Substitutions in a nanobody designed against a histidine kinase

The target was a histidine kinase from Flavobacteriaceae, possibly a single domain of it: MEHVVDLAYLNDISGGNELVRNKFLQVVKVEFPQEKAAYFDLMKSKKNKEAAELVHKIKNKFGILGLNNGYQIAVDYEEGLKVEDYSLKTNFETVLTVVSNYIQKI

The starting binder was this nanobody, numbered sequentially along its chain: QVQLQESGGGLVQAGGSLRLSCAASGSISLIITMGWYRQAPGKEREFVAAITFVGRIKYADSVKGRFTISRDNAKNTVYLQMNSLKPEDTAVYYCAVKTFHDFREAYWGQGTQVTVSS

Predicted structure:
Amino acid sequence: MEHVVDLAYLNDISGGNELVRNKFLQVVKVEFPQEKAAYFDLMKSKKNKEAAELVHKIKNKFGILGLNNGYQIAVDYEEGLKVEDYSLKTNFETVLTVVSNYIQKI
Amino acid sequence: QVQLQESGGGLVQAGGSLRLSCAASGSISLIITMGWYRQAPGKEREFVAAITFVGRIKYADSVKGRFTISRDNAKNTVYLQMNSLKPEDTAVYYCAVKTFHDFREAYWGQGTQVTVSS
């Protein structure tokens, strides 16, 4: 399953204004690394409820970046964590890598 | 969290005008869209008007040319100027706000009653 960033949503809410769109991208660039690091720390400590809260924040960023398949994976994974279902963990963490690689280039 | 306070509703005769206001407060992150919805008795809540962070505006067909939406970003406030009011505009008007961090979710106000008498 391929995960490719699509800025259509950000362009829409920015009204085609590149300066405004870049301000939104900067918010993601600042916040996402902290959320990703917190997610991994919580997973190491097996704090599933708290990790689900980070997945919730991170899925919103997937949606903002047009990663629609990644967004749905995160929706299902967030619910899975609440019942100790880790079947989507690798899939979710693959999307984290896609976003990390993307924000480093911008 | 975001709290919304609507004001400006009331009773007005057909052909009259009202101006609704909605102020957003609380843990306000970047507000993307502010708008108005309405719900008449026994009907579904329907879209009225919305304005984005960059000033893009959309109206329901039923209110075009009569209603004007605007926002004051410094006050985190959205306004709805309602002119040429008709009895069919009678409804509870709800403010709705979407923030950047709450993808596909909205905050809703408590509503303000608008009653247009014939």

All structures and binding effects described here were inferred by computation, not observed in experiments.

The first variant, p.Ile32Leu, left predicted binding essentially unchanged. In the binder's CDR1, leucine lay against target Ile13 and Phe24 just as isoleucine had, although binder Val54 lost its contact with target Val20. The two side chains are equal in size and similarly hydrophobic, which probably explained the tolerance. The starting design remained the running best.

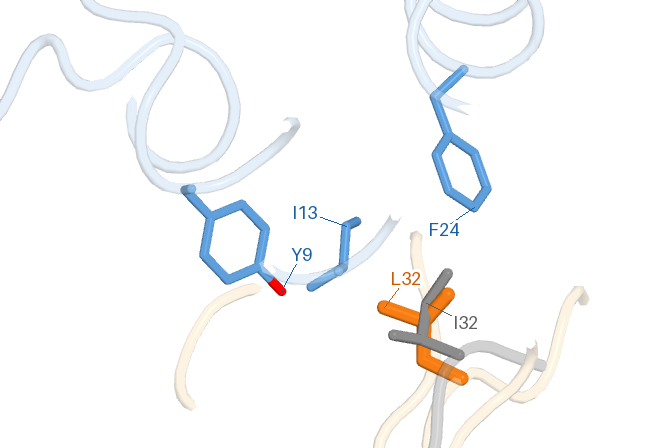
Close-up of p.Ile32Leu with the old side chain in gray, the new one in orange and target Tyr9, Ile13 and Phe24 in blue. In every panel, a dashed line is a polar contact in that particular model; the text goes by what most predictions agree on, which may be fewer bonds.

With p.Leu30Ile + p.Phe53Tyr + p.Ile57Thr + p.Phe103Tyr, predicted binding improved. In CDR2, binder Tyr53 kept the contact with target Val20, added Phe24 and formed a hydrogen bond to Lys23, as its new hydroxyl would allow. Binder Ile30 still met target Phe24, Thr57 made no lasting contact, and Tyr103 in CDR3 retained target Tyr9, Asn60, Gly63, Ile64 and Tyr71. Binder Phe100 also reached target Ile13. No single substitution could be credited, and all four were carried forward as the running best.

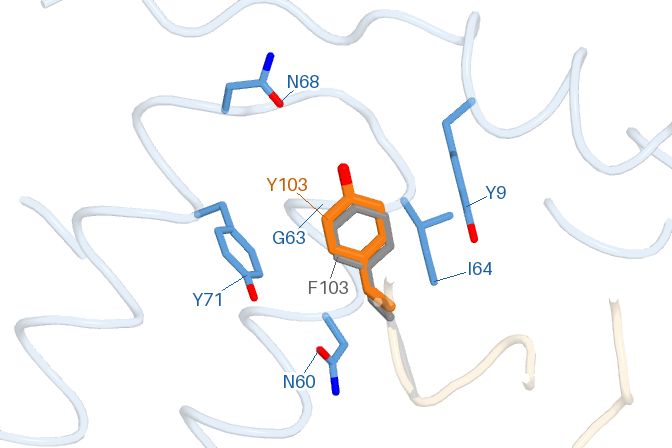
The p.Phe103Tyr substitution among target Tyr9, Asn60, Gly63, Ile64, Asn68 and Tyr71.

The combination p.Tyr53Asn + p.Arg56Ser + p.Asp102Gly + p.Tyr103Pro was strongly disfavored by the calculation. Binder Asn53 only grazed target Val20 and Phe24, Ser56 lost arginine's contact with target Gly15, and Pro103 merely brushed target Asn60 and Tyr71. The binder shifted, and its Arg104 engaged target Tyr9, Gly63 and Asn68, apparently without making up for the loss of two aromatic rings.

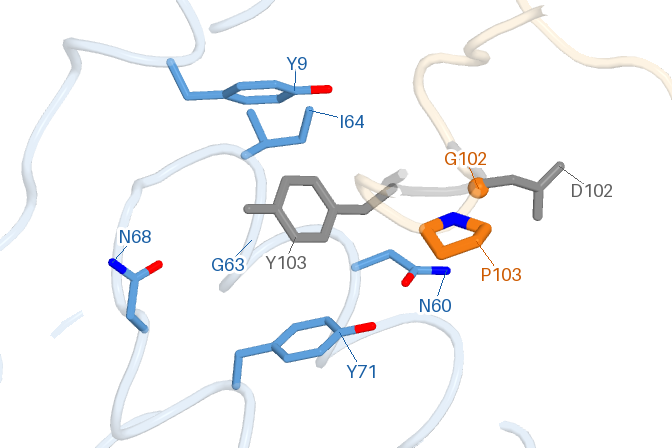
Substitutions p.Tyr103Pro and p.Asp102Gly near target Tyr9, Asn60, Gly63, Ile64 and Tyr71.

On its own, p.Tyr103Gln weakened the modelled interaction. Binder Gln103 kept target Tyr9 but lost Asn60, Gly63, Ile64 and Tyr71. Glycine has no side chain, so target Gly63 leaves room on its helix for a flat ring, and a flexible, polar glutamine probably covered that surface poorly.

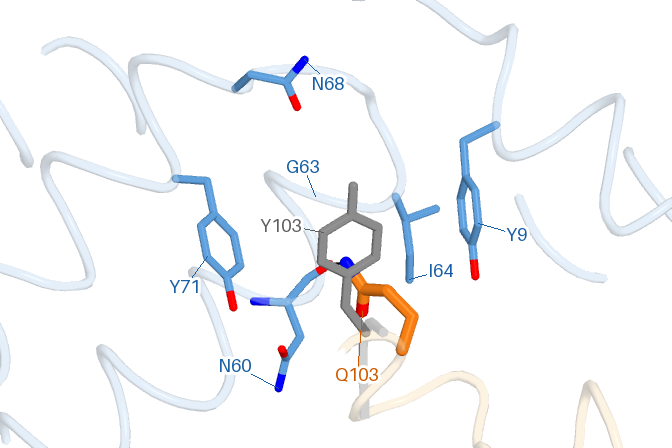
The p.Tyr103Gln substitution beside target Tyr9, Asn60, Gly63, Ile64 and Tyr71.

Predicted binding was sharply reduced by p.Ile32Gly + p.Tyr53Thr + p.Val54Pro + p.Asp102Tyr. The binder could not be placed reliably, so its new contacts were unknown. The old side chains at binder positions 32, 53 and 54 had together covered target Ile13, Val20 and Phe24. Losing hydrophobic bulk there, or altering loop shape with glycine and proline, could have contributed.

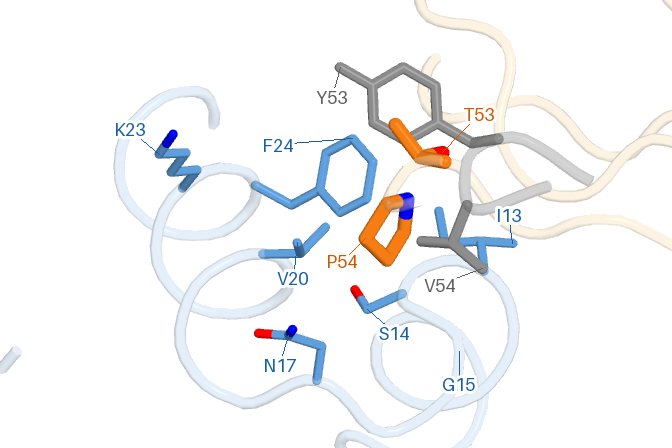
Substitutions p.Val54Pro and p.Tyr53Thr with target Ile13, Ser14, Val20, Lys23 and Phe24.

Variant p.Tyr53Phe + p.Arg56Thr + p.Asp102Asn + p.Tyr103His was predicted to diminish binding. Binder Phe53 kept target Phe24 but lost Val20 and the hydrogen bond to Lys23, while Thr56 lost target Gly15. Binder His103 gave up target Tyr71 but hydrogen-bonded to the backbone of Asn60 and Ile64, and binder Arg104 picked up target Asn68 and Tyr71. These gains evidently did not offset the losses, which included binder Phe100's contact with target Ile13.

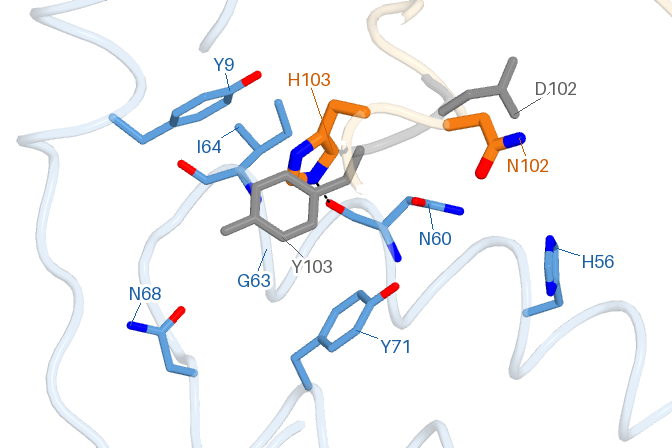
Substitutions p.Tyr103His and p.Asp102Asn with target Tyr9, His56, Asn60, Ile64 and Tyr71.

For p.Val54Leu, the modelled interaction stayed about the same. The longer side chain in the binder's CDR2 preserved the contact with target Val20 and extended to Asn17. This position seemed to have room for either aliphatic residue, but the extra reach brought no clear benefit, and the running best kept valine.

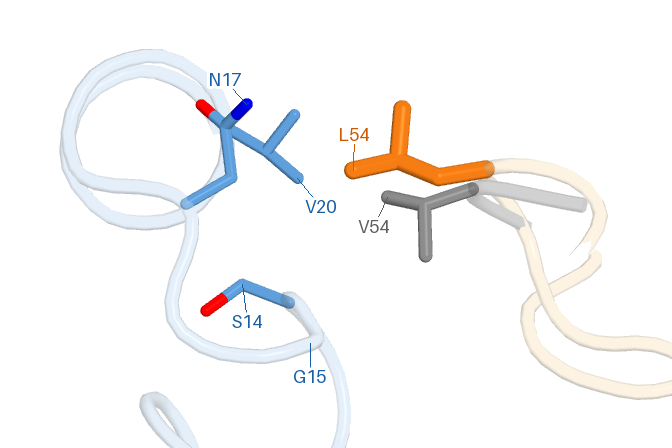
The p.Val54Leu substitution next to target Ser14, Gly15, Asn17 and Val20.

The calculation heavily disfavored p.Ile32Leu + p.Tyr53Phe + p.Phe100Leu + p.Tyr103Phe. In CDR3, binder Phe100 had spanned target Ile13, Phe24, Val27, Val28 and Ile64, whereas leucine missed Ile13 and Val28. Binder Phe53 lost the hydrogen bond to target Lys23, and Phe103 lost target Tyr71. Binder Ile30, Leu32 and Arg104 gained contacts, but keeping the interface hydrophobic was apparently not enough. Poorer filling around position 100 was a plausible, though not isolated, cause.

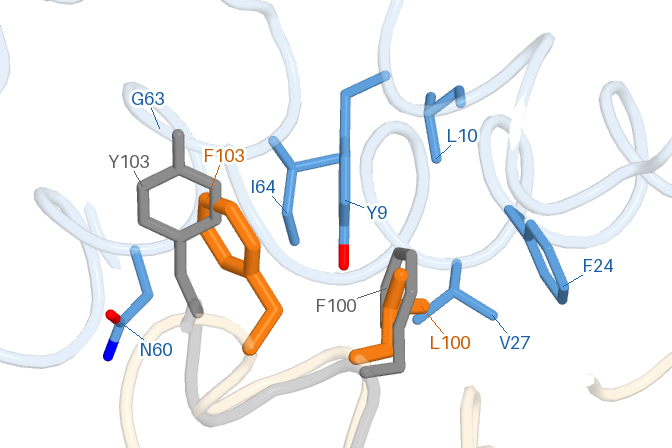
Substitutions p.Tyr103Phe and p.Phe100Leu among target Tyr9, Phe24, Val27, Asn60 and Ile64.

With p.Ile32Tyr + p.Arg56Ser + p.Phe100Tyr + p.Tyr103Ile, the modelled interaction became much weaker. No trustworthy arrangement of the complex emerged. Tyrosines at binder positions 32 and 100 would have brought extra bulk and hydroxyl groups to the nonpolar surface around target Ile13 and Phe24, while position 103 lost its ring, but these explanations remained conjecture.

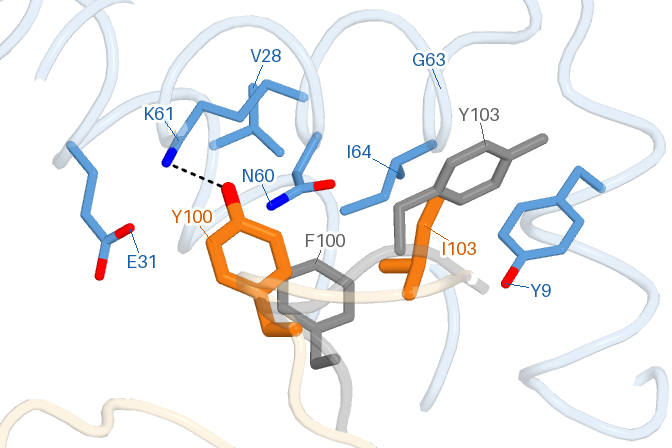
Substitutions p.Phe100Tyr and p.Tyr103Ile with target Tyr9, Val28, Glu31, Asn60 and Ile64.

The single substitution p.Ile32Phe greatly reduced predicted binding. The ring kept target Ile13 and Phe24 and added Tyr9 and Ile64, and binder Arg56 formed a salt bridge with target Asp12. However, binder Phe100 lost target Ile13. Since leucine had been tolerated at position 32, the larger ring may have crowded the space it shared with Phe100. More contacts did not necessarily mean a better fit.

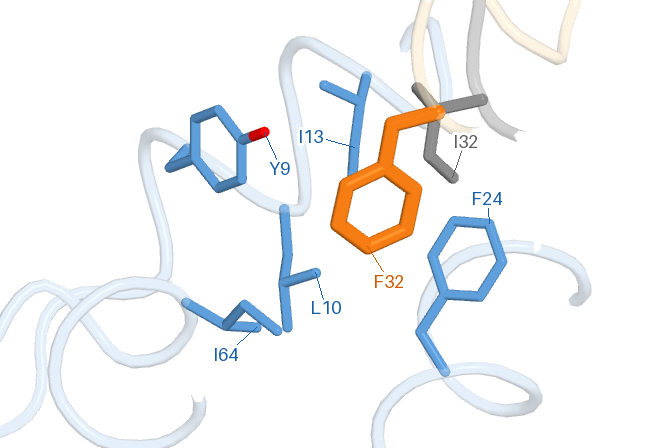
The p.Ile32Phe substitution amid target Tyr9, Leu10, Ile13, Phe24 and Ile64.

Predicted binding declined with p.Ile30Phe + p.Tyr53Ile + p.Tyr103Phe + p.Arg104His. Binder Phe30 met target Val27 instead of Phe24, and Ile53 only skimmed target Ile13, giving up Val20, Lys23 and Phe24. Binder Phe103 kept all of tyrosine's partners, and His104 gained target Tyr71. The lost contacts thus clustered around target Phe24, suggesting that the cost arose there.

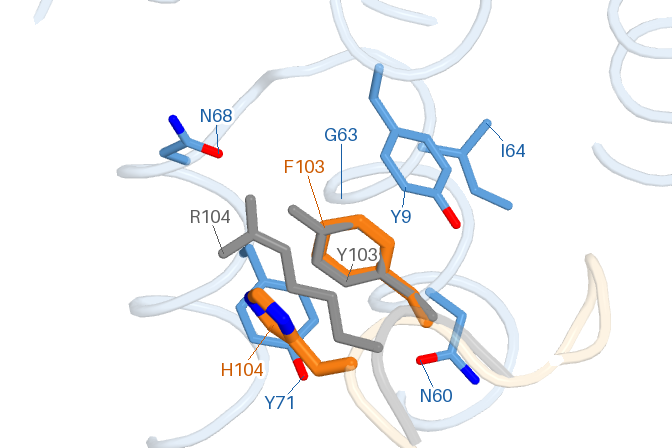
Substitutions p.Tyr103Phe and p.Arg104His near target Tyr9, Asn60, Ile64, Asn68 and Tyr71.

Variant p.Ile30Val + p.Val54Ala + p.Arg56Lys + p.Asp102Glu was disfavored by the calculation. Binder Val30 still met target Phe24, and Glu102 remained peripheral, near target His56 and Asn60. Binder Ala54, however, fell short of target Val20, and Lys56 lost target Gly15 despite keeping the positive charge. Even modest changes seemed able to loosen CDR2, although their individual effects were not separated.

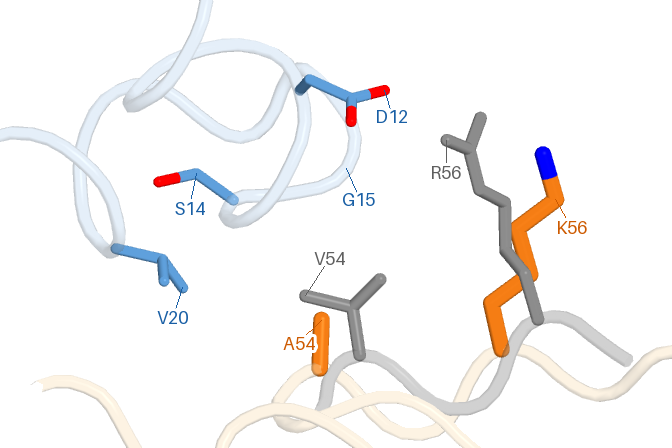
Substitutions p.Val54Ala and p.Arg56Lys with target Asp12, Ser14, Gly15 and Val20.

The substitution p.His101Ala made the modelled interaction weaker. In CDR3, binder His101 had rested against target Glu31 and hydrogen-bonded to it. Alanine lost both interactions while keeping the backbone hydrogen bond to target Asn60, and binder Phe100 gained target Leu10. The imidazole's pairing with the acidic side chain therefore appeared to matter in its own right.

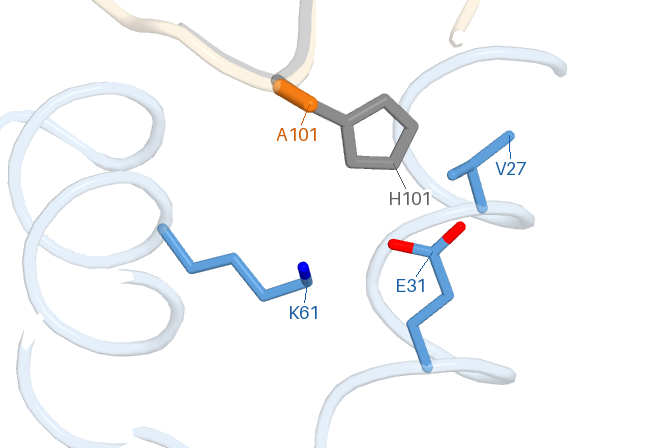
The p.His101Ala substitution beside target Val27, Glu31 and Lys61.

A large drop in predicted binding followed p.Ile32Thr + p.Tyr53His + p.Phe100Leu + p.Tyr103Met. Binder Thr32 lost target Phe24, His53 retained only a glancing contact with that residue, and Leu100 again missed target Ile13 and Val28. Binder Met103 lost target Tyr71, which binder Arg104 picked up. Backbone hydrogen bonds from binder positions 100 and 103 to target Asn60 apparently could not compensate for the thinner hydrophobic coverage.

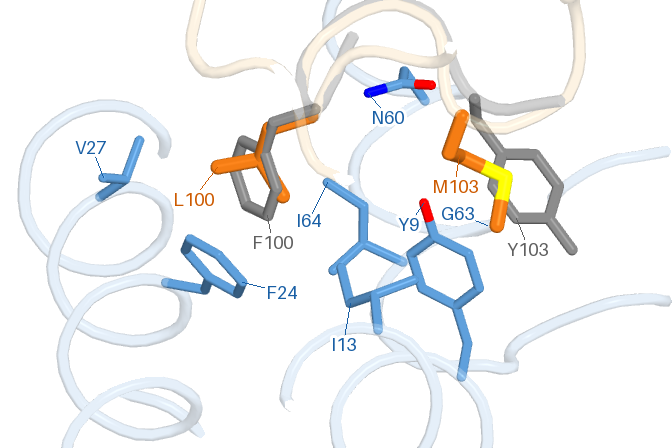
Substitutions p.Phe100Leu and p.Tyr103Met among target Tyr9, Ile13, Phe24, Val27 and Ile64.

By itself, p.Phe100Thr was predicted to diminish binding severely. The small, polar threonine made only marginal contact with target Phe24, Val27 and Ile64 and lost Ile13 and Val28. Its neighbors changed too: binder Ile32 lost target Phe24, and Tyr53 lost its hydrogen bond to target Lys23, while Ile30 gained target Lys23 and Val27. The phenyl ring probably both filled a hydrophobic hollow and held the surrounding interface in position.

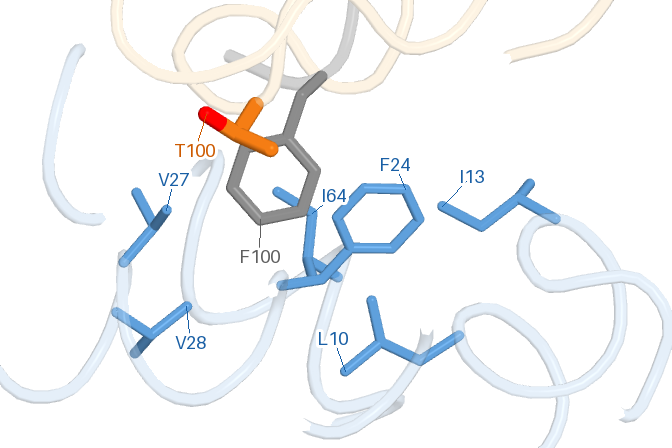
The p.Phe100Thr substitution with target Leu10, Ile13, Phe24, Val27, Val28 and Ile64.

For p.Ile30Asn + p.Ile32Tyr + p.Tyr53His + p.Tyr103Phe, predicted binding was much reduced. The binder's position was too uncertain for contacts to be assigned. The old residues at binder positions 30, 32 and 53 had all leaned on target Phe24, and a ring at position 32 had been disfavored before, so disruption of this cluster was a reasonable guess.

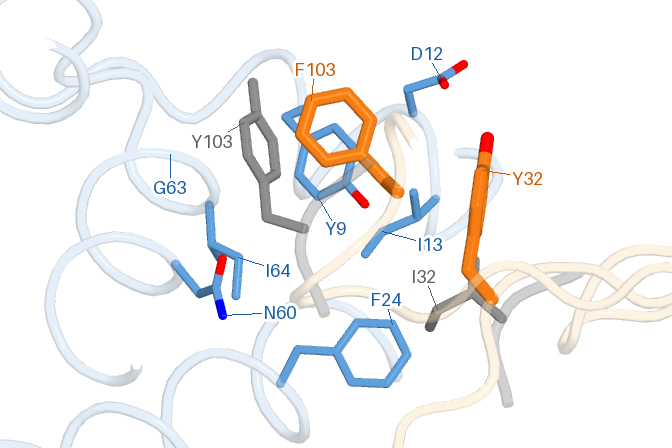
Substitutions p.Tyr103Phe and p.Ile32Tyr, overlaid on the earlier design's pose, with target Tyr9, Ile13, Phe24, Asn60 and Ile64.

The substitution p.Met34Ser was predicted to boost binding. Neither methionine nor serine at this CDR1 position made a lasting contact with the target, so the contacts did not explain the result. A smaller side chain might have altered how the binder's loops settled. This variant became the running best.

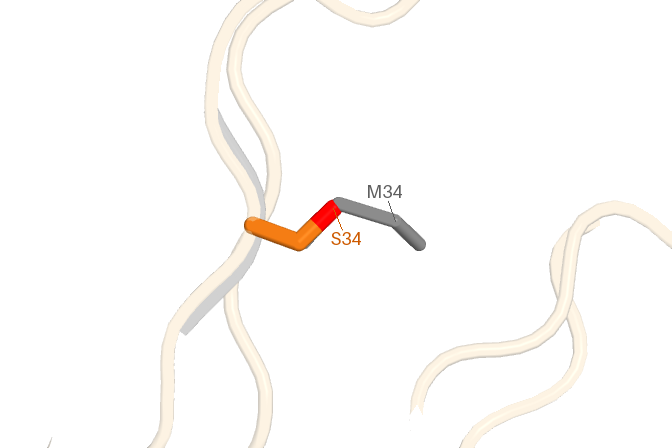
The p.Met34Ser substitution, with no target residue near enough to be drawn.

The modelled interaction weakened with p.Ile28Thr + p.Ser34Met + p.Tyr53Ile + p.Tyr103Phe. Binder positions 28 and 34 stayed clear of the target, Phe103 preserved tyrosine's contacts, and Arg104 gained target Tyr71. Binder Ile53 lost target Val20 and Lys23 and only brushed Ile13 and Phe24. Both that loss and the reversal of the favored Ser34 could have contributed.

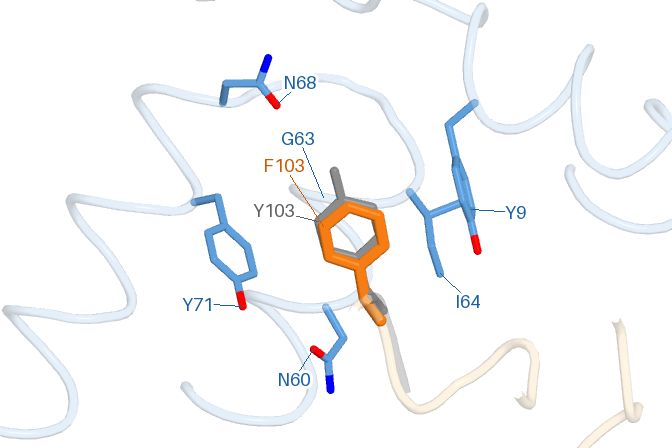
The p.Tyr103Phe substitution beside target Tyr9, Asn60, Gly63, Ile64 and Tyr71.

Variant p.Val54Phe + p.Arg56Tyr + p.His101Gln + p.Tyr103Leu was strongly disfavored by the calculation. It yielded no dependable model of the complex. In the running best, binder Val54 had met target Ser14 and Val20, Arg56 had hydrogen-bonded to the backbone of target Gly15, His101 had paired with target Glu31, and Tyr103 had covered the surface around target Gly63. With all of these altered together, the cause could not be narrowed down.

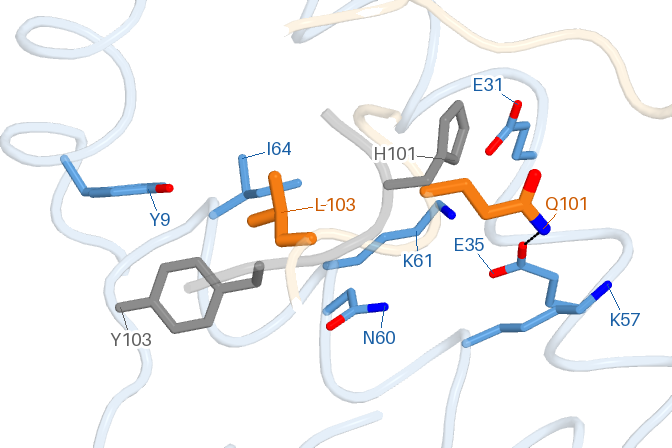
Substitutions p.Tyr103Leu and p.His101Gln with target Tyr9, Glu31, Asn60, Lys61 and Ile64.

The best design overall carried p.Leu30Ile + p.Met34Ser + p.Phe53Tyr + p.Ile57Thr + p.Phe103Tyr. Its predicted binding was much improved over the starting design, and its interface was modelled with confidence.

Its sequence was: QVQLQESGGGLVQAGGSLRLSCAASGSISIIITSGWYRQAPGKEREFVAAITYVGRTKYADSVKGRFTISRDNAKNTVYLQMNSLKPEDTAVYYCAVKTFHDYREAYWGQGTQVTVSS

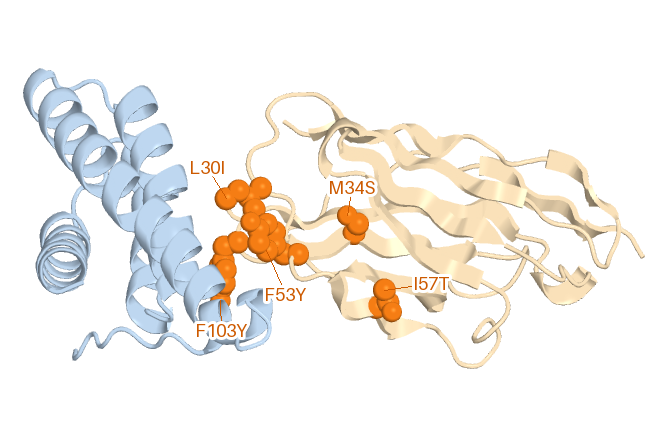
The whole final complex, with the target in pale blue, the binder in pale orange and side chains that differ from the start as orange spheres.

Against this target, the predictions favored a closely fitted hydrophobic center. Binder position 100 called for phenylalanine, spanning target Ile13, Phe24, Val27, Val28 and Ile64. Beside it, position 32 suited isoleucine or leucine against target Ile13, and an aliphatic residue at position 30 covered target Phe24. Position 103 did best with a broad aromatic ring across target Tyr9, Asn60, Gly63, Ile64 and Tyr71, although tyrosine and phenylalanine were never compared in isolation.

Around that center, the predictions favored binder His101 paired with target Glu31, valine or leucine at position 54 against target Val20, and Ser34, which made no direct contact. Binder Tyr53, reaching target Val20, Lys23 and Phe24, and Arg56, beside target Gly15, were also preferred, though only on evidence from combined substitutions. The changes to avoid, according to the calculations, were a small or polar residue at position 100, a bulky ring at 32, loss of the ring at 103 and removal of the histidine side chain at 101.